Client: The target is a Peptidase S24/S26A/S26B/S26C domain-containing protein from Bacillales.

Target sequence: MGKREVAIVGKGFTKDFFDVDAFDCDLHKYPMLCVDKSHSAIIAFELADMGLSQMGLKPGDYLLFSDFCTDSVHNKIILVRMEDRYIIRLAKAISPDTSIVGTPGDIYPSMVLPSENIRIIGVMSGFIKPHDNLEILPGGDL

Starting nanobody: QVQLVESGGGLVQAEGSLRLSCLVSGDFSRAYELGWYRQAPGKQREFVARILILERIDYADSVRGRFTISKDNSKKTLYLQMGSLQPEDTAVYYCRLLDDGDYWGQGTQVTVSS

Predicted starting complex, target first:
């Protein structure tokens, strides 16, 4: 199995919604993470706050997201889009009407969002600490 | 290996509508770009519409408001709904998938008569 590259498209935040610059199809403009070709990750963010500290993650760590989850997103770290802005959060309770998203250990307050106003566009599938090997998270922090 | 097959082209009168489809064999869900491009006779291939990663959508100015790009992950199909078609929209339309590689379909002809 070969290797593939996953773009680091900027800093990602768990505290508040953040912007992502328009994605440029010239992939060489972005820093790239090298992963095994079998990994499902499609995009990465550099974590920029302490909201995932209960998982041992800190600012500067790279978070990898896939656009696919075969299981429920319950208790997984998800990438949420609302009105062209994004936030990285723990999926605490997702229903057809109401989505409750938080942070592990409630580092930042949970948000209650109308499910019709958001899209879950990714599930965290792994992380890389700058001095460690790639790790794949098949369901959040475990 | 990724293969792309366009369909839905044809002859239509001005102000008419067509929907193009692009069936993708292979890994549809990892694309950085799923897009539509077109090439009129004697011209270079030009951008029409694309869905980027994070589900951002771009349109060329010439088609904004008239064309709508969409996808269906379960059917591995990219769509282009074309409305208010004009003779200048006449071209071969190609779908594109950009991931580690850059893949193009064979194209489908759209002809808009006045």
């Amino acid at each position: 199995m070969g290797k593939r590259e996953v773009a680091i498209v900027g800093k990602g935040f768990t505290k508040d919604f953040f912007d992502v610059d328009a994605f440029d199809c010239d992939l060489h403009k972005y820093p790239m993470l090298c992963v095994d070709k079998s990994h499902s990750a499609i995009i990465a963010f550099e974590l920029a706050d302490m909201g995932l500290s209960q998982m041992g993650l800190k600012p500067g760590d790279y978070l990898l997201f896939s656009d696919f989850c075969t299981d429920s997103v319950h208790n997984k770290i998800i990438l949420v889009r609302m009105e062209d802005r994004y936030i990285i959060r723990l999926a605490k309770a997702i229903s057809p009407d109401t989505s409750i998203v938080g942070t592990p250990g409630d580092i930042y307050p949970s948000m209650v969002l109308p499910s019709e106003n958001i899209r879950i566009i990714g599930v965290m599938s792994g992380f890389i600490k700058p001095h460690d090997n790639l790790e794949i998270l098949p369901g959040g922090d475990l | 290996q990724v293969q792309l097959v366009e369909s839905g082209g044809g002859l239509v009168q001005a102000e008419g509508s067509l929907r193009l489809s692009c069936l993708v064999s292979g890994d549809f869900s990892r694309a950085y770009e799923l897009g539509w491009y077109r090439q009129a006779p004697g011209k270079q291939r030009e951008f029409v519409a694309r869905i980027l990663i994070l589900e951002r959508i771009d349109y060329a100015d010439s088609v904004r408001g008239r064309f709508t790009i969409s996808k269906d992950n379960s059917k591995k199909t990219l769509y282009l709904q074309m409305g208010s078609l004009q003779p200048e929209d006449t071209a071969v339309y190609y779908c594109r998938l950009l991931d580690d590689g850059d893949y193009w379909g064979q194209g489908t002809q759209v002809t808009v008569s006045s």

Consultant: All structures and effects on binding here are computed predictions, not measurements.

Client: Numbering each chain sequentially, the first trial puts L52D and D58L in the nanobody's CDR2. What happens?

Consultant: Predicted binding is essentially unchanged. Neither the start nor this variant has a reliable placement on the target, so there are no contacts to compare. The start remains the parent, our best design so far.

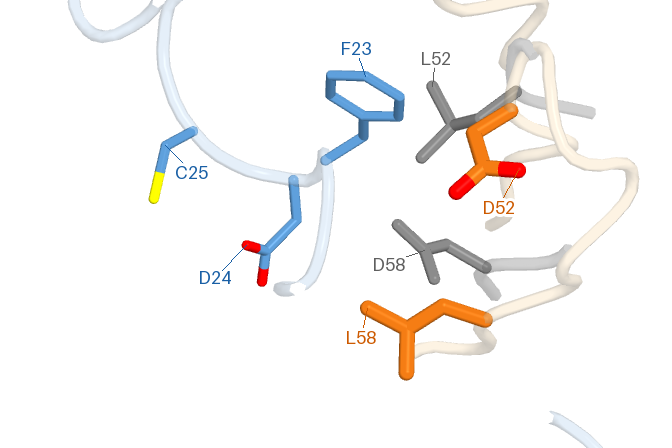
L52D and D58L near target Phe23, Asp24 and Cys25, with old side chains gray, new ones orange and target residues blue. Dashes in these pictures mark polar contacts in a single prediction; a bond that most other predictions lack is treated as absent in the text.

Client: What about L54M and R56H, also in CDR2?

Consultant: That variant is less likely to bind, by the model. Its placement is still uncertain, so contacts cannot say why.

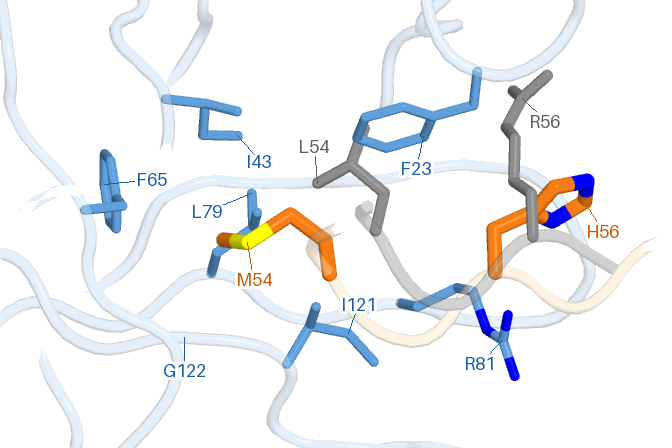
L54M and R56H near target Ile43, Phe65, Leu79 and Arg81.

Client: Suppose L52D and D58L are joined by I53F and, in CDR1, Y32K.

Consultant: Predicted binding is greatly improved, and a definite pose appears. The nanobody's Phe53 nestles against target Ile42, Ile43, Ser66, Asp67 and Ile121, a partly hydrophobic patch that plausibly suits a large ring. Its Lys32 touches target Ile42 and hydrogen-bonds to the Glu5 backbone, despite the like charge of nearby Arg4. Its Asp52 and Leu58 meet target Phe23. That pair achieved nothing alone, so Y32K, I53F or both seem necessary. All four mutations enter the parent.

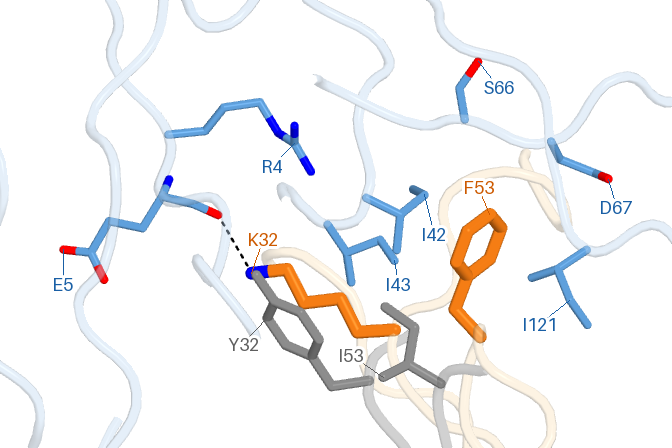
I53F and Y32K with target Arg4, Glu5, Ile42, Ile43 and Ile121.

Client: On that parent, what do R30P in CDR1 and E55L do?

Consultant: They are expected to reduce affinity sharply. The nanobody's Pro30 keeps Arg30's contact with target Ile42 and adds Ser40. Leu55 retains Glu55's backbone hydrogen bond to target Arg81 but cannot form its salt bridge with target Arg119. That lost pairing is a plausible cost, though proline may also constrain CDR1.

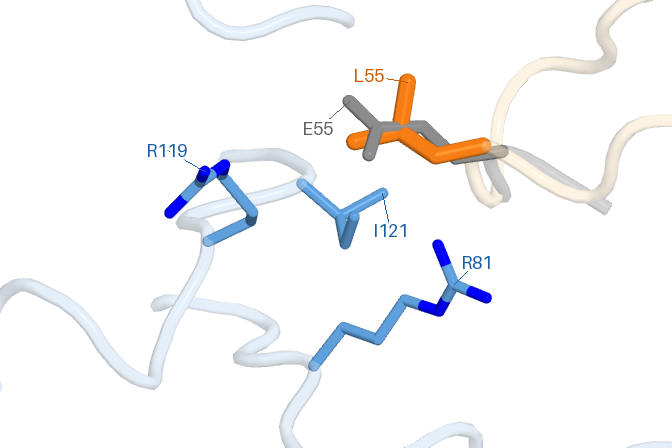
E55L with target Arg81, Arg119 and Ile121.

Client: And S29T, R30K and A31Y in CDR1, with D100E in CDR3?

Consultant: Predicted binding is reduced. Thr29 and Tyr31 touch much what their predecessors did, and Lys30 finds the target's Lys37 backbone. However, Glu100 lacks Asp100's salt bridge to target Arg4, and the nanobody's Lys32 loses its bond to target Glu5. The longer acid may fit poorly, but its effect is not isolated.

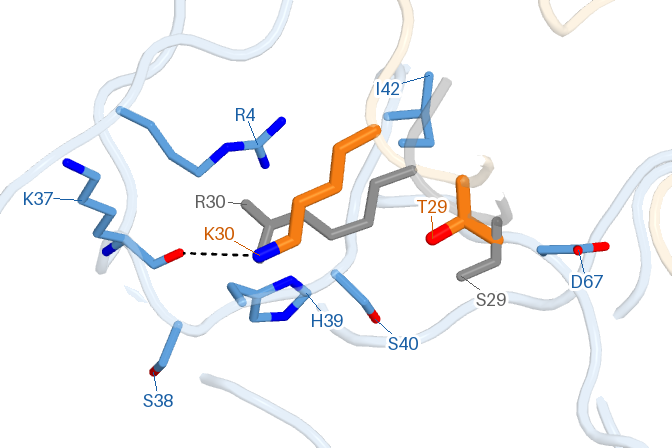
R30K and S29T with target Lys37, Ser40, Ile42 and Asp67.

Client: How does F28M in CDR1 fare with G101D in CDR3?

Consultant: The pair is expected to enhance affinity. Neither position holds a lasting target contact before or after. Elsewhere, the nanobody's Arg30 gains hydrogen bonds to the backbone of target Lys37 and His39, while its Ser29 eases away from target Asp67. An indirect adjustment of the loops may be responsible. Both mutations are carried forward.

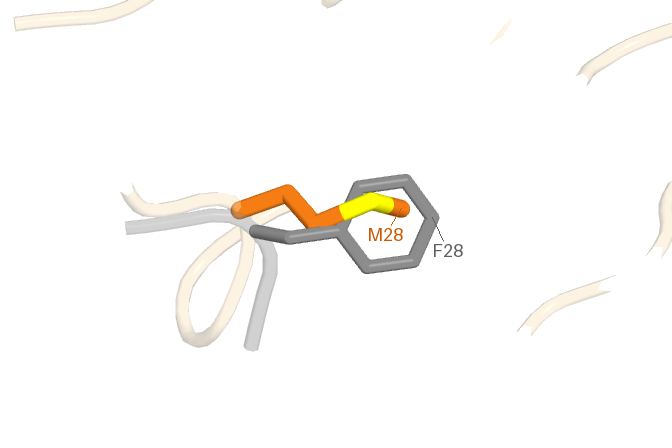
F28M, with no target residue close enough to draw.

Client: What follows from S29T with L54D?

Consultant: Binding becomes far less likely, by the model, and the pose is no longer dependable. The nanobody's Ser29 only grazed the target, whereas Leu54 lay against target Phe45 and Tyr86, with backbone hydrogen bonds to Arg81 and Tyr86. A charge among those aromatic rings is the likelier problem, especially as an earlier Thr29 variant kept its pose.

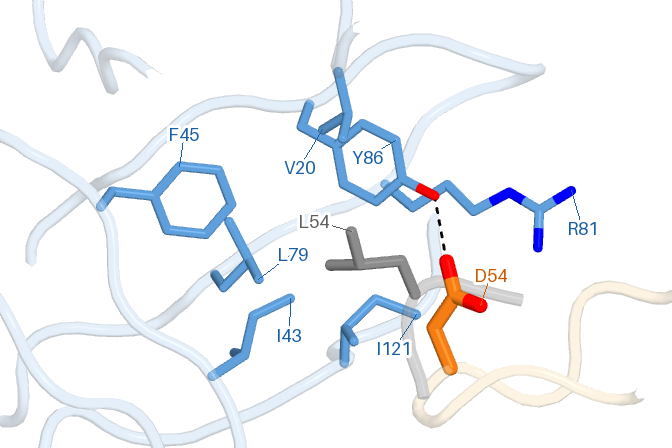
L54D with target Phe45, Leu79, Arg81 and Tyr86.

Client: Try F53L, L54I and L58R, plus L98N in CDR3.

Consultant: Predicted binding is heavily reduced, with no trustworthy placement. The nanobody's Leu58 and Leu98 only brushed target Cys25 and Leu27, while Phe53 and Leu54 were well seated. Their replacements are still hydrophobic, so shape may matter there, although any of these mutations could contribute.

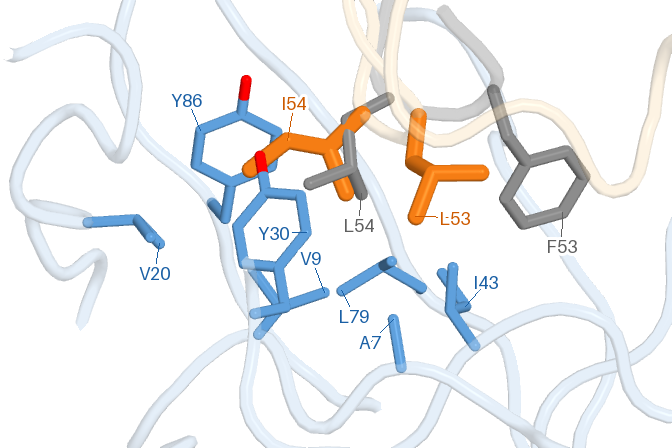
L54I and F53L near target Val20, Ile43, Leu79 and Tyr86.

Client: What about S29T, R30T, K32Q and E55G?

Consultant: A large reduction in affinity is expected, and the model cannot settle on a pose. In the parent, Arg30 bonds to the backbone of target Lys37, Ser38 and His39, Lys32 to that of target Glu5, and Glu55 pairs with target Arg119. Removing these long, charged side chains together probably strips away too much support.

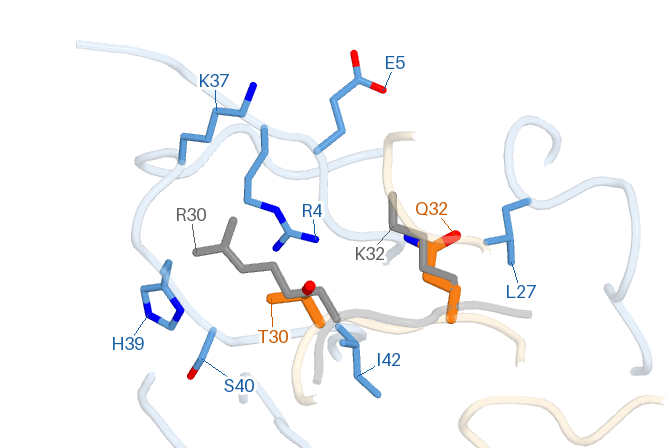
R30T and K32Q with target Arg4, Glu5, Lys37 and His39.

Client: How about F53V and R56I?

Consultant: Predicted binding is much reduced. The nanobody's Val53 still touches target Ile42 and Ile43, but misses Ser66, Asp67 and Ile121. Ile56 rests against target Ala22 and Cys25, giving up Arg56's hydrogen bonds to target Tyr30 and the Asp21 backbone. A new salt bridge from the nanobody's Lys71 to target Asp67 apparently cannot compensate.

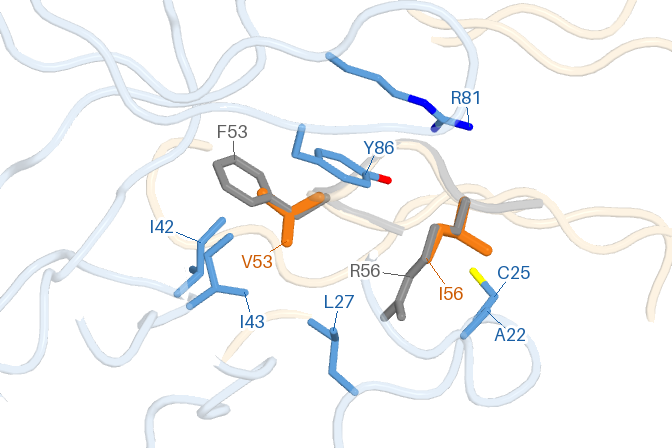
F53V and R56I with target Ala22, Cys25, Ile42 and Ile43.

Client: And R50T in CDR2 with D100Q?

Consultant: This variant is much less likely to bind, by the model. The nanobody's Thr50 only skims target Cys25 and loses Arg50's bond to the Asp24 backbone. Neutral Gln100 reaches the target's Glu5 backbone but forfeits the Arg4 salt bridge. The nanobody's Arg30 also loses bonds, so the weakening seems spread across all three loops.

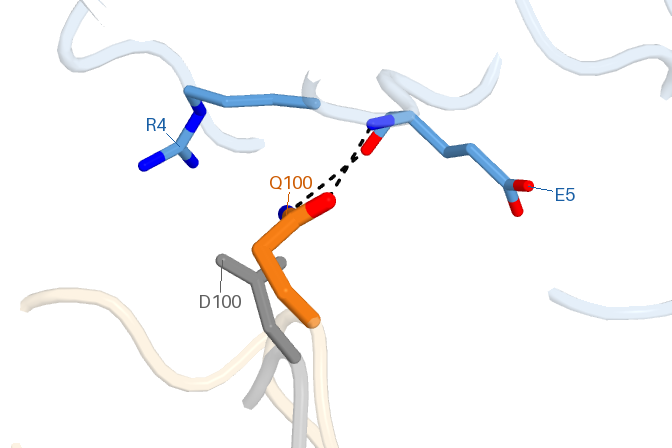
D100Q with target Arg4 and Glu5.

Client: What do E33Y in CDR1 and L98K give?

Consultant: Predicted binding is improved. Unlike Glu33, the nanobody's Tyr33 lightly touches target Leu142, which its Lys32 and Asp52 now contact too. Lys98 gives up Leu98's faint contact with target Leu27. Gathering around Leu142 may help, as may shedding negative charge against an acidic target, but neither mutation can be credited alone. Both join the parent.

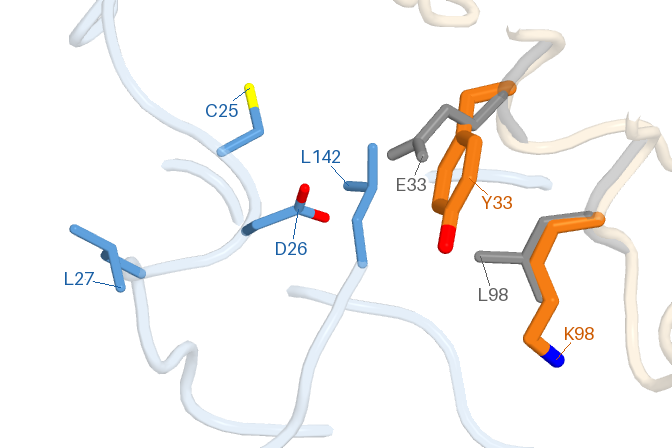
E33Y and L98K with target Cys25, Asp26, Leu27 and Leu142.

Client: Suppose we revert K32Y, F53I and K98L, and add D100E.

Consultant: That is expected to reduce affinity greatly, and the pose shifts. The nanobody's Tyr32 leaves target Ile42 and Leu142 for Ala7, Phe23 and Leu27, while Leu98 meets Cys25 and Leu27. Ile53 keeps only target Ile42, and Glu100 again lacks the Arg4 salt bridge. The new hydrophobic contacts seem a poor substitute for the old ones.

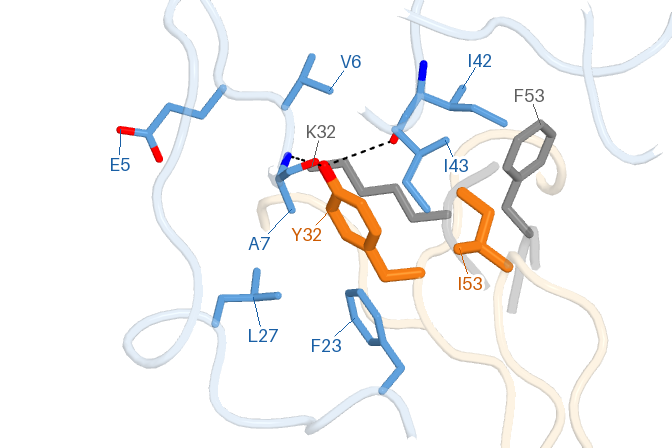
F53I and K32Y with target Ala7, Phe23, Leu27 and Ile42.

Client: What happens with L54T, E55Y, L58K and D100E?

Consultant: Predicted binding falls steeply, leaving no credible pose. The nanobody had Leu54 against target Phe45 and Tyr86, Leu58 against Asp24, and Glu55 and Asp100 paired with Arg119 and Arg4. A smaller, polar residue at 54 and disturbed salt bridges could each explain the loss.

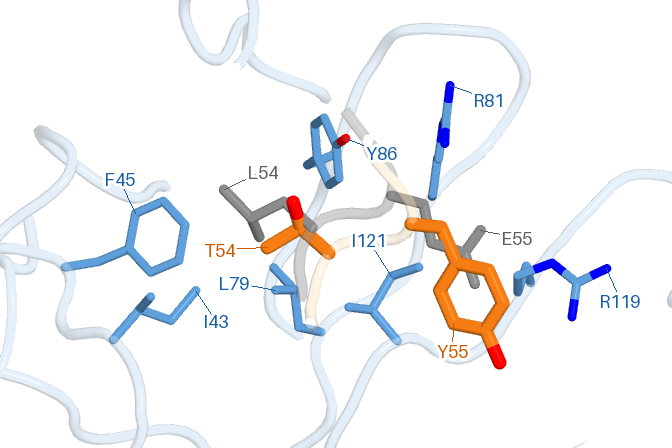
L54T and E55Y with target Phe45, Arg81, Tyr86 and Arg119.

Client: And K32L and Y33W together with F53V and R56I?

Consultant: By the model, binding is far less likely. The pose moves, with the nanobody's Leu32 and Trp33 against target Phe23 and Leu27. Val53 again covers less than Phe53, Ile56 lacks Arg56's hydrogen bonds, and Leu54 loses target Phe45 and its bond to Arg81. Extra hydrophobicity in CDR1 does not appear to rescue these CDR2 mutations.

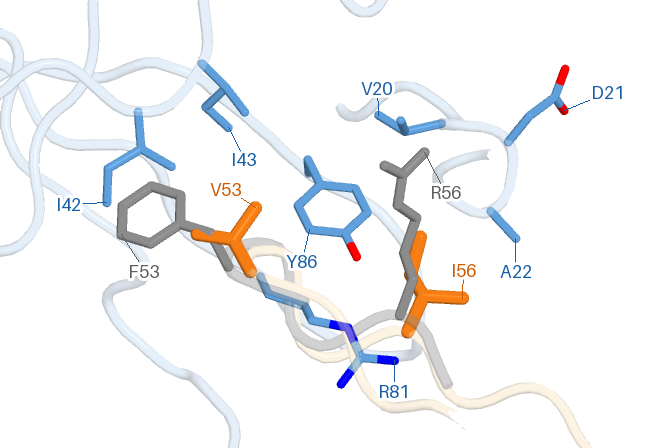
F53V and R56I with target Asp21, Ala22, Ile42 and Ile43.

Client: What about R30G with F53D?

Consultant: Expected affinity is sharply reduced, and the placement becomes unreliable. Glycine has no side chain to replace Arg30's bonds to the target backbone, and aspartate at 53 would put a charge beside target isoleucines and the like-charged Asp67. Either could be damaging.

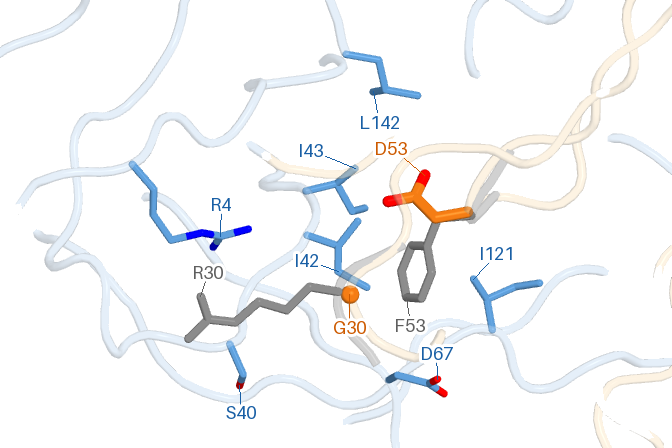
F53D and R30G laid onto the parent's pose, with target Arg4, Ile42, Ile43, Asp67 and Ile121.

Client: Which design is best overall?

Consultant: The parent formed by adding E33Y and L98K, which also carries F28M, Y32K, L52D, I53F, D58L and G101D. Its modelled interface is confident, and its predicted binding is greatly improved over the start.

Final nanobody: QVQLVESGGGLVQAEGSLRLSCLVSGDMSRAKYLGWYRQAPGKQREFVARIDFLERILYADSVRGRFTISKDNSKKTLYLQMGSLQPEDTAVYYCRLKDDDDYWGQGTQVTVSS

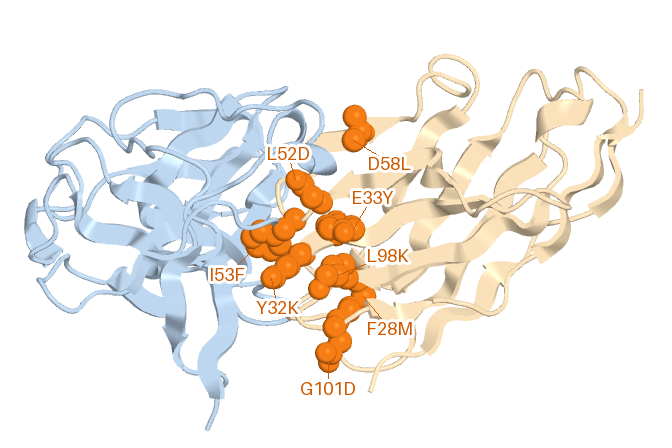
The final complex, target pale blue and nanobody pale orange, with side chains that differ from the start as orange spheres.

Client: So what does this target want from a binder?

Consultant: The predictions favor a hydrophobic center in CDR2: an aromatic Phe53 against target Ile42, Ile43 and Ile121, and Leu54 against target Phe45 and Tyr86. Around it, they favor acids facing the target's arginines, with Glu55 at Arg119 and the short Asp100 at Arg4. Nanobody arginines supply further reach: Arg30 to the target backbone from Lys37 to His39, Arg50 to Cys25 and Asp26, and Arg56 to Asp21 and Tyr30. Lys32 and Asp52 lie against target Leu142, and Leu58 against target Asp24.

The predictions disfavor smaller or charged residues at 53, replacing Leu54, losing the salt bridges, and trading Lys32 or Arg56 for hydrophobic side chains. Since mutations always came in groups, these preferences for individual positions remain inferences.